Changing a Minibinder Against Halocin-S8

The target is Halocin-S8, from Paenibacillus.

Target sequence: MISTLNHVIKLLIPPHNNFSATDLVEHMGSVIYGEEASSIRDIIYEVPESLRTIILLIDFDTELSMNGVFGFLENATGKYLNETIAALKLIRAEEDSSIMEGIRGLIEGINFNGKIKLEQYQVTPFEERHDINKRLLERIKELADGLYIYSIDRDIFEYLIGYLSDNWIVLLQELKDVRK

Starting binder: SEKRRRKVRNMIMRIIFVLLKIDYQLKQIRKNIDSDDAAEKLESIKSSLENVEKLIEKLIEEVKKL

Backbone model:
């Protein structure tokens, strides 16, 4: 476990000294979609909060770009909905966290998370499931239209890099402590 | 301006991540096709292909914004 965590952290950190917050995000994006993609996510709760936040939000952005909010909810990323909302709050992407809280509320109102395994959902899209109210799907789409990905003014990476920059010294100390 | 440079950087970064995910999906497709139980994995193969098609469409849209 510790050697696995140390291995993952070593992969996630740029190999050079004096990297920026932007460098960290860019590097981590290339790592989490590489050969170690599965193993990194297997231990995601063991990863320091700042790094986990980066992983979760890159995944959020990529799934939104590829498949929209339903893709995010239906695919493996959907099991981290609560953690993704927490990550959005942490970086102070408040409008987007509020939107995702609203979507979670709509889903929880029908006991979605208690009745449906997301592995099964990854095969059958939300829009094709007969057990999901069509009006509910329309309401979710309406909320999702407000997300940063459809905005000309907001970008999750501005929030994320700002958060990392504001907390940079603490982050670097946390990474030093874990590798010891 | 600095704001415009950051906007372009973020768009490029998103494009690169999308390309990396395409590569990952294509590798999953090849792995599933080459497996001993490829017939059992047909639905997973189709899903991965659909994801790649959607991702290419989104990539074209993002590139047009540059």
């Amino acid at each position: 476990m510790i050697s696995t965590l140390n291995h993952v952290i070593k992969l996630l950190i740029p190999p050079h000294n004096n990297f920026s917050a932007t460098d960290l995000v860019e590097h981590m994006g290339s790592v989490i979609y590489g050969e170690e993609a599965s193993s990194i996510r297997d231990i995601i709760y063991e990863v320091p909060e700042s790094l986990r936040t980066i992983i979760l939000l890159i995944d959020f952005d990529t799934e939104l770009s590829m498949n929209g909010v339903f893709g995010f909810l239906e695919n493996a990323t959907g099991k981290y909905l609560n953690e993704t909302i927490a990550a959005l709050k942490l970086i102070r992407a408040e409008e987007d966290s509020s939107i995702m809280e609203g979507i979670r509320g709509l889903i929880e109102g029908i006991n979605f998370n208690g009745k449906i395994k997301l592995e099964q959902y990854q095969v059958t899209p939300f829009e094709e499931r007969h057990d999901i109210n069509k009006r509910l799907l329309e309401r979710i789409k309406e909320l999702a239209d407000g997300l940063y990905i459809y905005s000309i003014d907001r970008d999750i990476f501005e929030y994320l890099i700002g958060y990392l920059s504001d907390n940079w010294i603490v982050l670097l100390q946390e990474l030093k402590d874990v590798r010891k | 301006s600095e704001k415009r440079r950051r906007k372009v950087r973020n768009m490029i970064m998103r494009i690169i991540f999308v390309l990396l995910k395409i590569d990952y999906q294509l590798k999953q497709i090849r792995k599933n096709i080459d497996s001993d139980d490829a017939a059992e994995k047909l639905e997973s193969i189709k899903s991965s292909l659909e994801n790649v098609e959607k991702l290419i469409e989104k990539l074209i849209e993002e590139v047009k914004k540059l």

Every structure and binding effect here is a model's prediction, and none is an experimental finding.

Trial 1. Changing binder Arg6 to Asn seems to hurt predicted binding badly. In the parent, our best design so far, this first-helix arginine forms a salt bridge with target Glu158. The shorter asparagine may fail to replace that link, but the model cannot place the variant reliably. We keep Arg6.

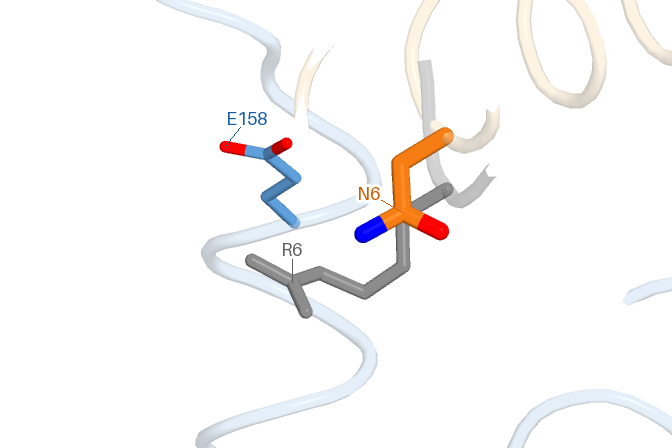
Arg6 to Asn beside Glu158, with the old side chain in gray, the new one in orange and target residues in blue. Throughout, dashed lines are the polar contacts of just the one model drawn; some don't hold up in repeat predictions, and the text doesn't count them.

Trial 2. The Arg9 to His variant probably binds about as well as the parent. Arginine hydrogen-bonds to target Thr22 and pairs with Glu158, whereas histidine hydrogen-bonds to target Glu26. The new bond may offset the losses, which include binder Asn10's bond to Glu158. The parent stays.

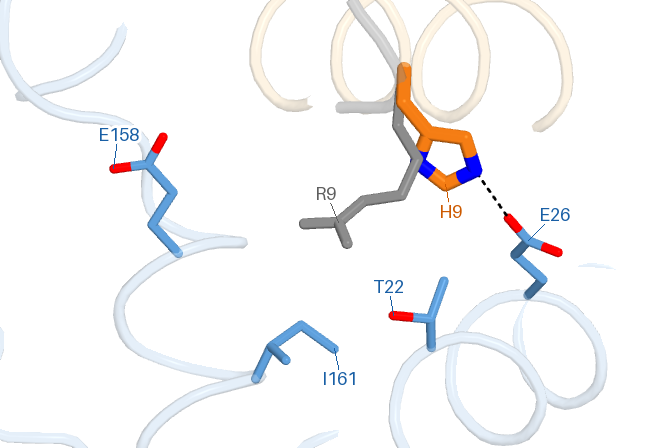
Arg9 to His, with target Thr22, Glu26, Glu158 and Ile161.

Trial 3. Modelling Arg14 to Met, Phe17 to Asn and Lys21 to Leu together suggests far poorer binding. All three line one face of the first helix. Arg14 pairs with target Asp61 and Asp155, Phe17 nestles against target Val25, Gly29, Ile58 and Phe157, and Lys21 pairs with target Glu63. Removing two charges and an aromatic ring leaves no dependable pose, and we cannot apportion the blame. All three changes are dropped.

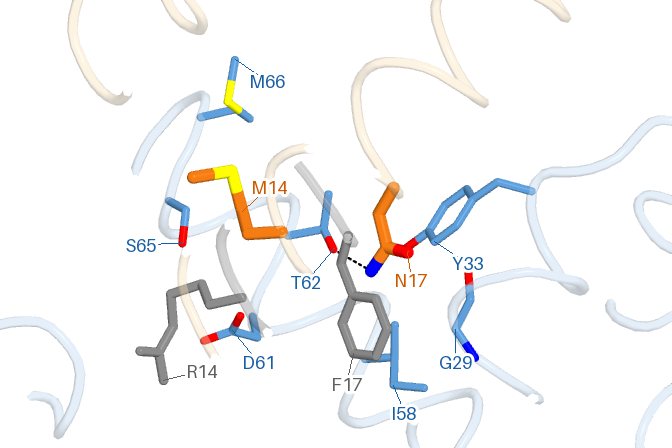
Phe17 to Asn and Arg14 to Met, near target Gly29, Ile58, Asp61 and Ser65.

Trial 4. With Tyr24 changed to Ser, the complex is predicted to form more readily. Tyrosine, farther along the first helix, leans on target Ala37, while serine only grazes target Tyr33. Binder Phe17 also loses touch with target Val25. The contacts offer no clear explanation, though shedding the ring may let the helix settle better. This is our new parent.

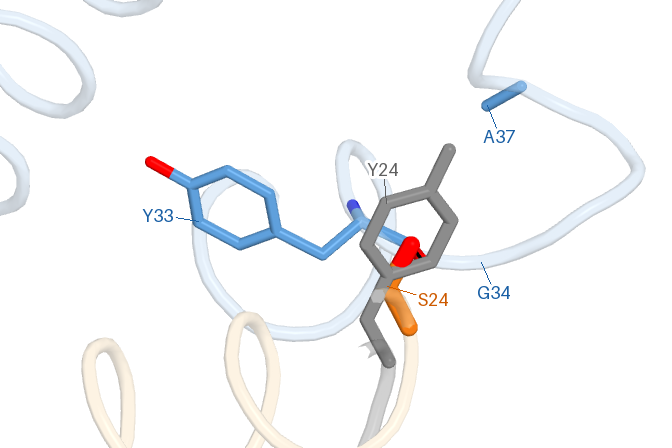
Tyr24 to Ser, with target Tyr33, Gly34 and Ala37.

Trial 5. The Met13 to Arg change seems to do little to predicted binding. Methionine lies against target Val25, Glu26 and Phe157. Arginine keeps the Phe157 contact and adds a salt bridge to Glu26, but binder Arg9 loses its own to target Glu158. The gain and loss may cancel, and Met13 stays.

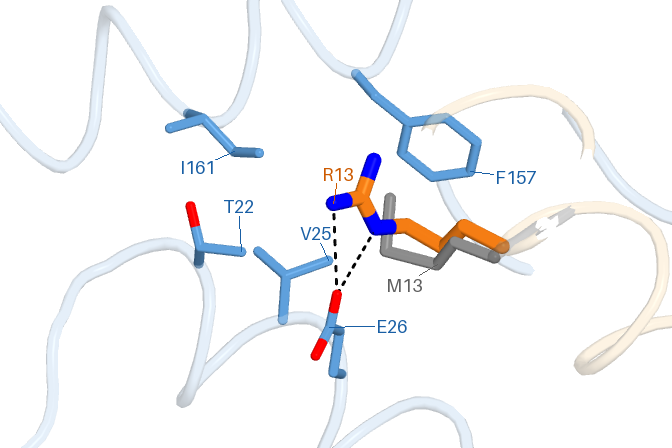
Met13 to Arg, with target Val25, Glu26 and Phe157.

Trial 6. The Leu20 to Ile variant probably binds about equally well. Leucine, midway along the first helix, touches target Ser30 and Tyr33, while its isomer reaches only Ser30. That contact with Tyr33 appears dispensable, but with nothing gained we keep leucine.

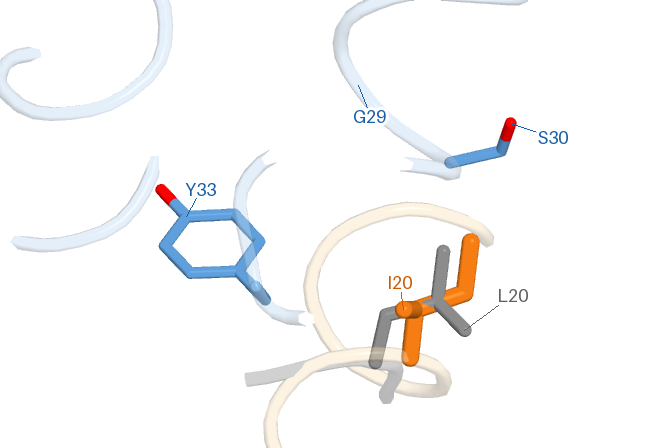
Leu20 to Ile, with target Gly29, Ser30 and Tyr33.

Trial 7. Modelling Met13 to Arg, Val18 to Ala and Ser48 to Ala together suggests better binding. Arg13 again pairs with target Glu26, and Ala18 touches target Met66, as valine did. Position 48, in the second helix, has no lasting target contact either way. Elsewhere, binder Lys3 gains a salt bridge to target Asp153, and Arg9 loses its own to Glu158. Arg13 alone made little difference, so the gain presumably involves one or both alanines, perhaps in concert with it. All three carry forward.

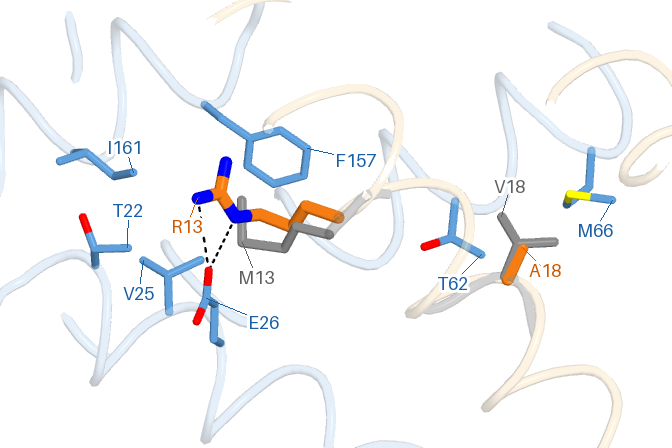
Met13 to Arg and Val18 to Ala, with target Glu26, Met66 and Phe157.

Trial 8. When Arg13 becomes Gln, Arg14 becomes Tyr and Lys58 becomes Ile, the complex is predicted to form far less readily. The binder's two arginines pair with target Glu26, Asp61 and Asp155, while its Lys58 merely brushes target Ser65 and Met66. No trustworthy pose emerges for the variant. Position 13 has managed without a charge before, so losing Arg14 is a reasonable suspect, but this trial does not isolate it. The parent stands.

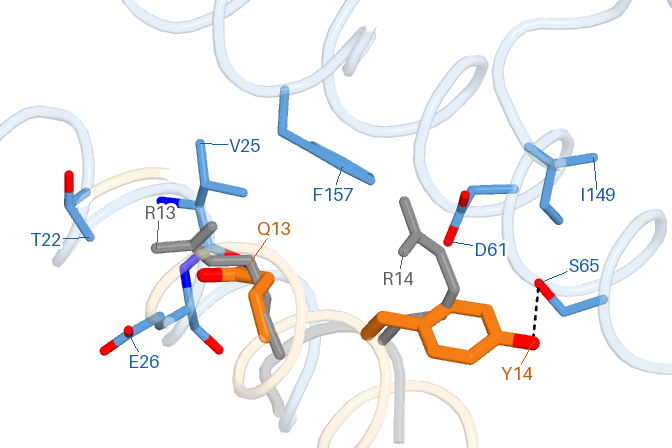
Arg14 to Tyr and Arg13 to Gln, with target Glu26, Asp61 and Phe157.

Trial 9. The Lys31 to Asn change seems to leave predicted binding about where it was. Lysine, near the end of the first helix, forms a salt bridge with target Glu35, and asparagine finds no steady partner. Water competes well for exposed charges, which may explain why this outlying pair counts for little. We retain Lys31.

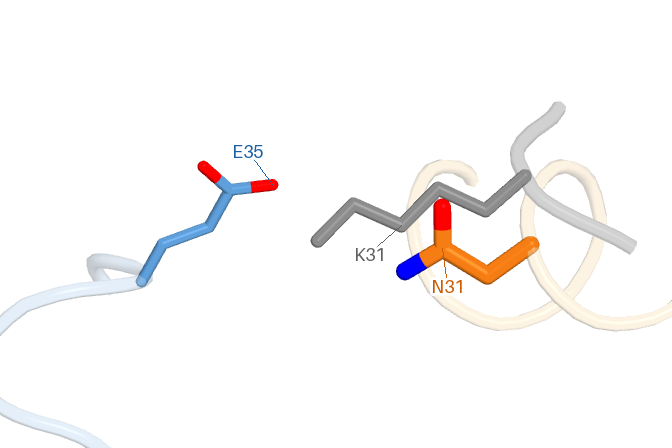
Lys31 to Asn, with target Glu35.

Trial 10. The Phe17 to Tyr variant probably binds far worse. Tyrosine still touches target Gly29 and Ile58 and picks up Tyr33, but it loses Val25, Glu26 and Phe157. Binder Asn10 also lets go of target Asp155, Phe157 and Glu158. The added hydroxyl likely fits poorly in this largely nonpolar site and nudges the helix out of place. Phe17 stays.

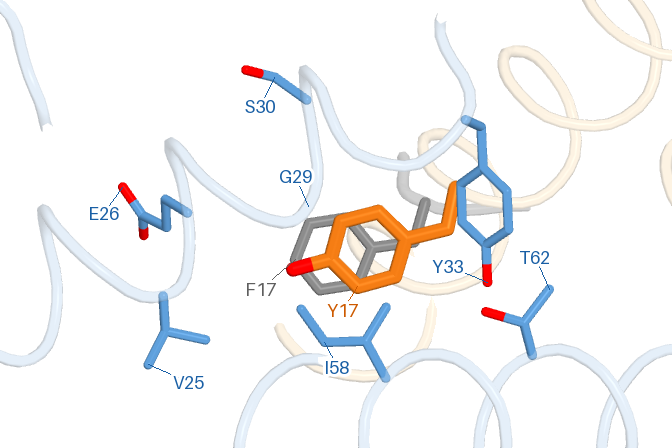
Phe17 to Tyr, with target Val25, Glu26, Gly29, Tyr33 and Ile58.

Trial 11. Modelling Glu53 to Ala suggests far better binding. Neither side chain at this second-helix position makes steady contact with the target. Yet binder Ala48 now touches target Met66, and binder Asn51 hydrogen-bonds to the Met66 backbone, while Phe17 loses target Val25. The effect looks indirect: alanine favors helices, and removing a negative charge may ease the approach to an acidic surface. This becomes the parent.

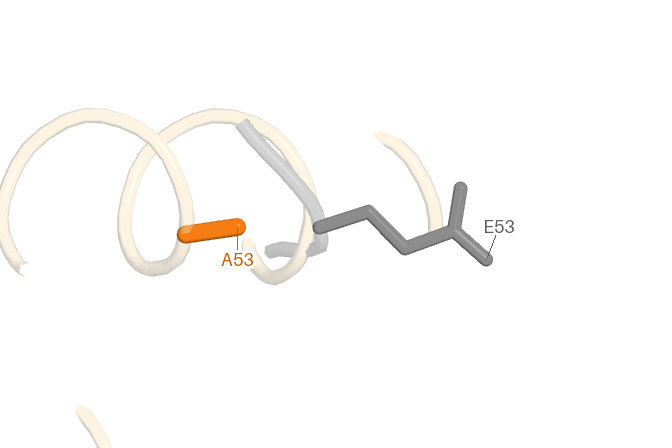
Glu53 to Ala, with the old binder laid onto the new pose and no target residue close enough to draw.

Trial 12. With Ala18 changed to Ile, the complex is predicted to form far less readily. Alanine sits against target Met66, but isoleucine loses that contact and the pose shifts. Binder Arg13 swaps target Glu26 for Asp155, and Arg14 no longer lies against target Asp61. Since both valine and alanine fit here, isoleucine may be just too large. We keep Ala18.

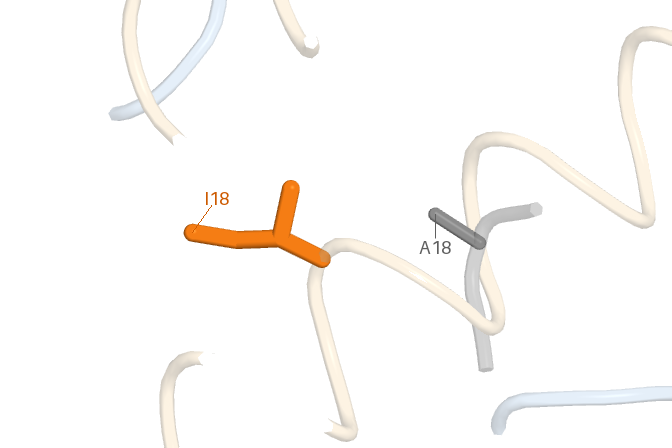
Ala18 to Ile, with the old binder laid onto the new pose and no target residue near enough to show.

Trial 13. Changing Arg14 to Thr, Lys31 to Phe and Leu55 to Asp together seems to hurt predicted binding. Thr14 hydrogen-bonds to target Asp61, but arginine's salt bridges to Asp61 and Asp155 are gone, as are its contacts with Ile149 and Phe157. Phe31 loses target Glu35. Binder Asp55 hydrogen-bonds to target Ser65, which leucine only skimmed, and binder Lys7 gains bonds to the target backbone. The losses at position 14 could outweigh these gains, though the changes are not separated. None is kept.

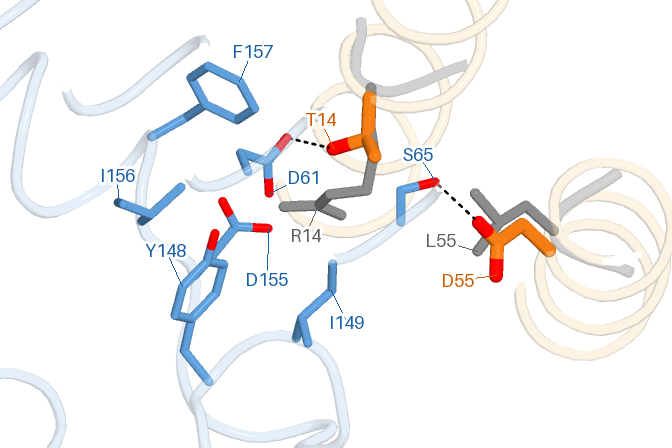
Arg14 to Thr and Leu55 to Asp, with target Asp61, Ser65, Ile149, Asp155 and Phe157.

Trial 14. The Ser24 to Gln variant probably binds about as well. In the current parent, serine rests against target Tyr33 and hydrogen-bonds to its backbone. Glutamine does both too, so either polar side chain appears to serve. Ser24 remains.

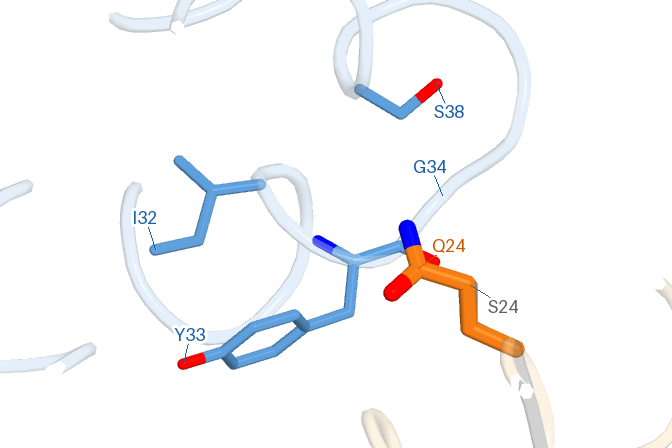
Ser24 to Gln, with target Ile32, Tyr33, Gly34 and Ser38.

Trial 15. Modelling Asn10 to Tyr suggests essentially unchanged binding. Both side chains touch target Asp155 and Phe157 and hydrogen-bond to Glu158. The ring adds contact with Glu158, but binder Arg14 loses Phe157, perhaps an even trade. We stay with Asn10.

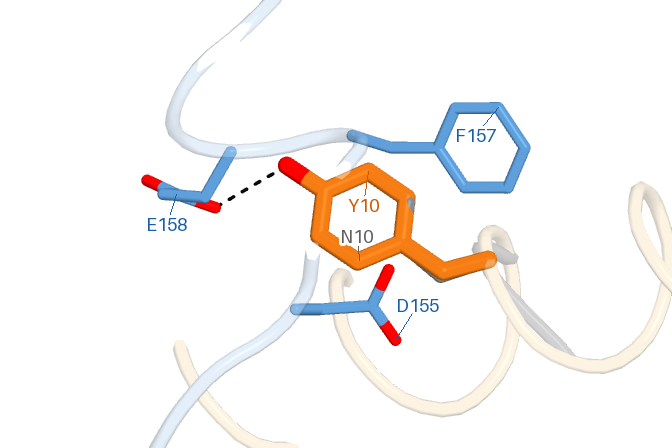
Asn10 to Tyr, with target Asp155, Phe157 and Glu158.

Trial 16. With Arg6 changed to His, the complex is predicted to form about as readily. A hydrogen bond to target Glu158 replaces the salt bridge. In this parent, then, a side chain that still reaches the glutamate may suffice without a full charge. Asparagine fared much worse, although in a different parent. Arg6 is retained.

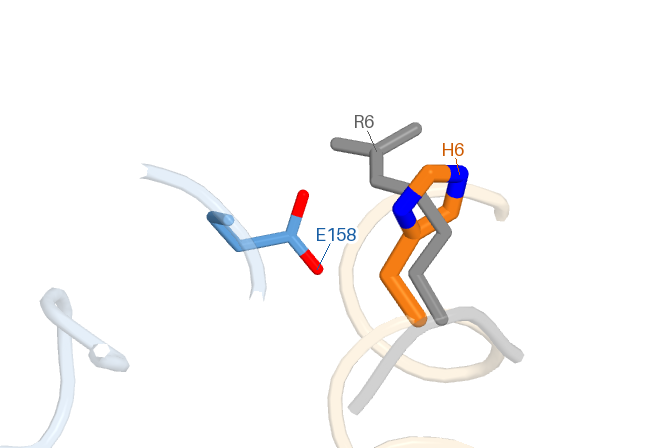
Arg6 to His, with target Glu158.

Trial 17. The Arg13 to Lys change seems to make little difference to predicted binding. Lysine, also long and positive, preserves the salt bridge to target Glu26 and the contact with Phe157. Binder Ala18 slips away from target Met66 at no evident cost. The parent is unchanged.

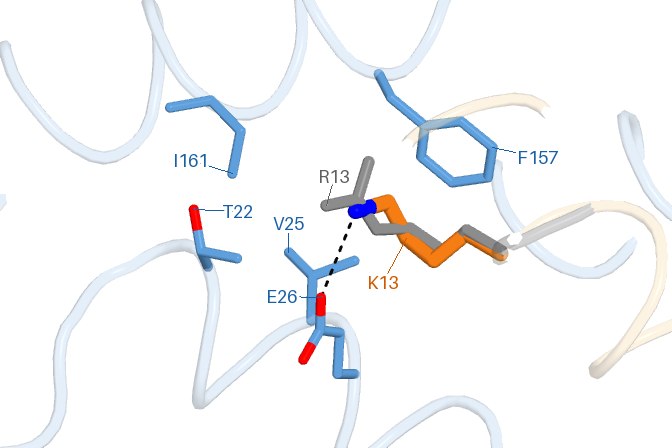
Arg13 to Lys, with target Val25, Glu26 and Phe157.

The best design overall comes from trial 11. It carries Met13 to Arg, Val18 to Ala, Tyr24 to Ser, Ser48 to Ala and Glu53 to Ala. Its interface is modelled with confidence, and it is predicted to bind far better than the starting binder.

Final binder: SEKRRRKVRNMIRRIIFALLKIDSQLKQIRKNIDSDDAAEKLESIKSALENVAKLIEKLIEEVKKL

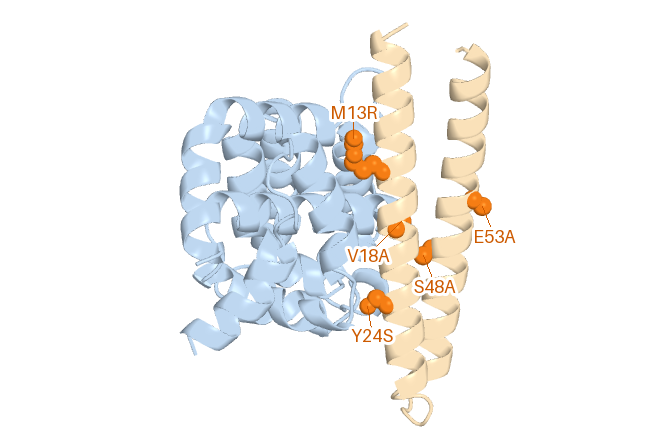
The final complex, with the target in pale blue, the binder in pale orange and the side chains that differ from the start as orange spheres.

So what does this target want? The predictions favor a helix with phenylalanine at position 17, against target Gly29, Ile58 and Phe157, flanked by long positive side chains. Binder Arg14 meets target Asp61 and Asp155, and binder Lys21 meets target Glu63, although those two were changed only alongside other residues. Position 6 appears to need a side chain that can bond to target Glu158. Position 18 favors a small nonpolar residue beside target Met66, and position 24 a polar one beside target Tyr33. In the second helix, alanine is favored over glutamate at 53, with Ala48 and Asn51 then reaching target Met66.

Binder positions 9, 10, 13, 20 and 31 tolerate the single changes tried. The predictions argue against asparagine at 6, tyrosine at 17 or 24, isoleucine at 18, and stripping several positive charges from the binding face at once.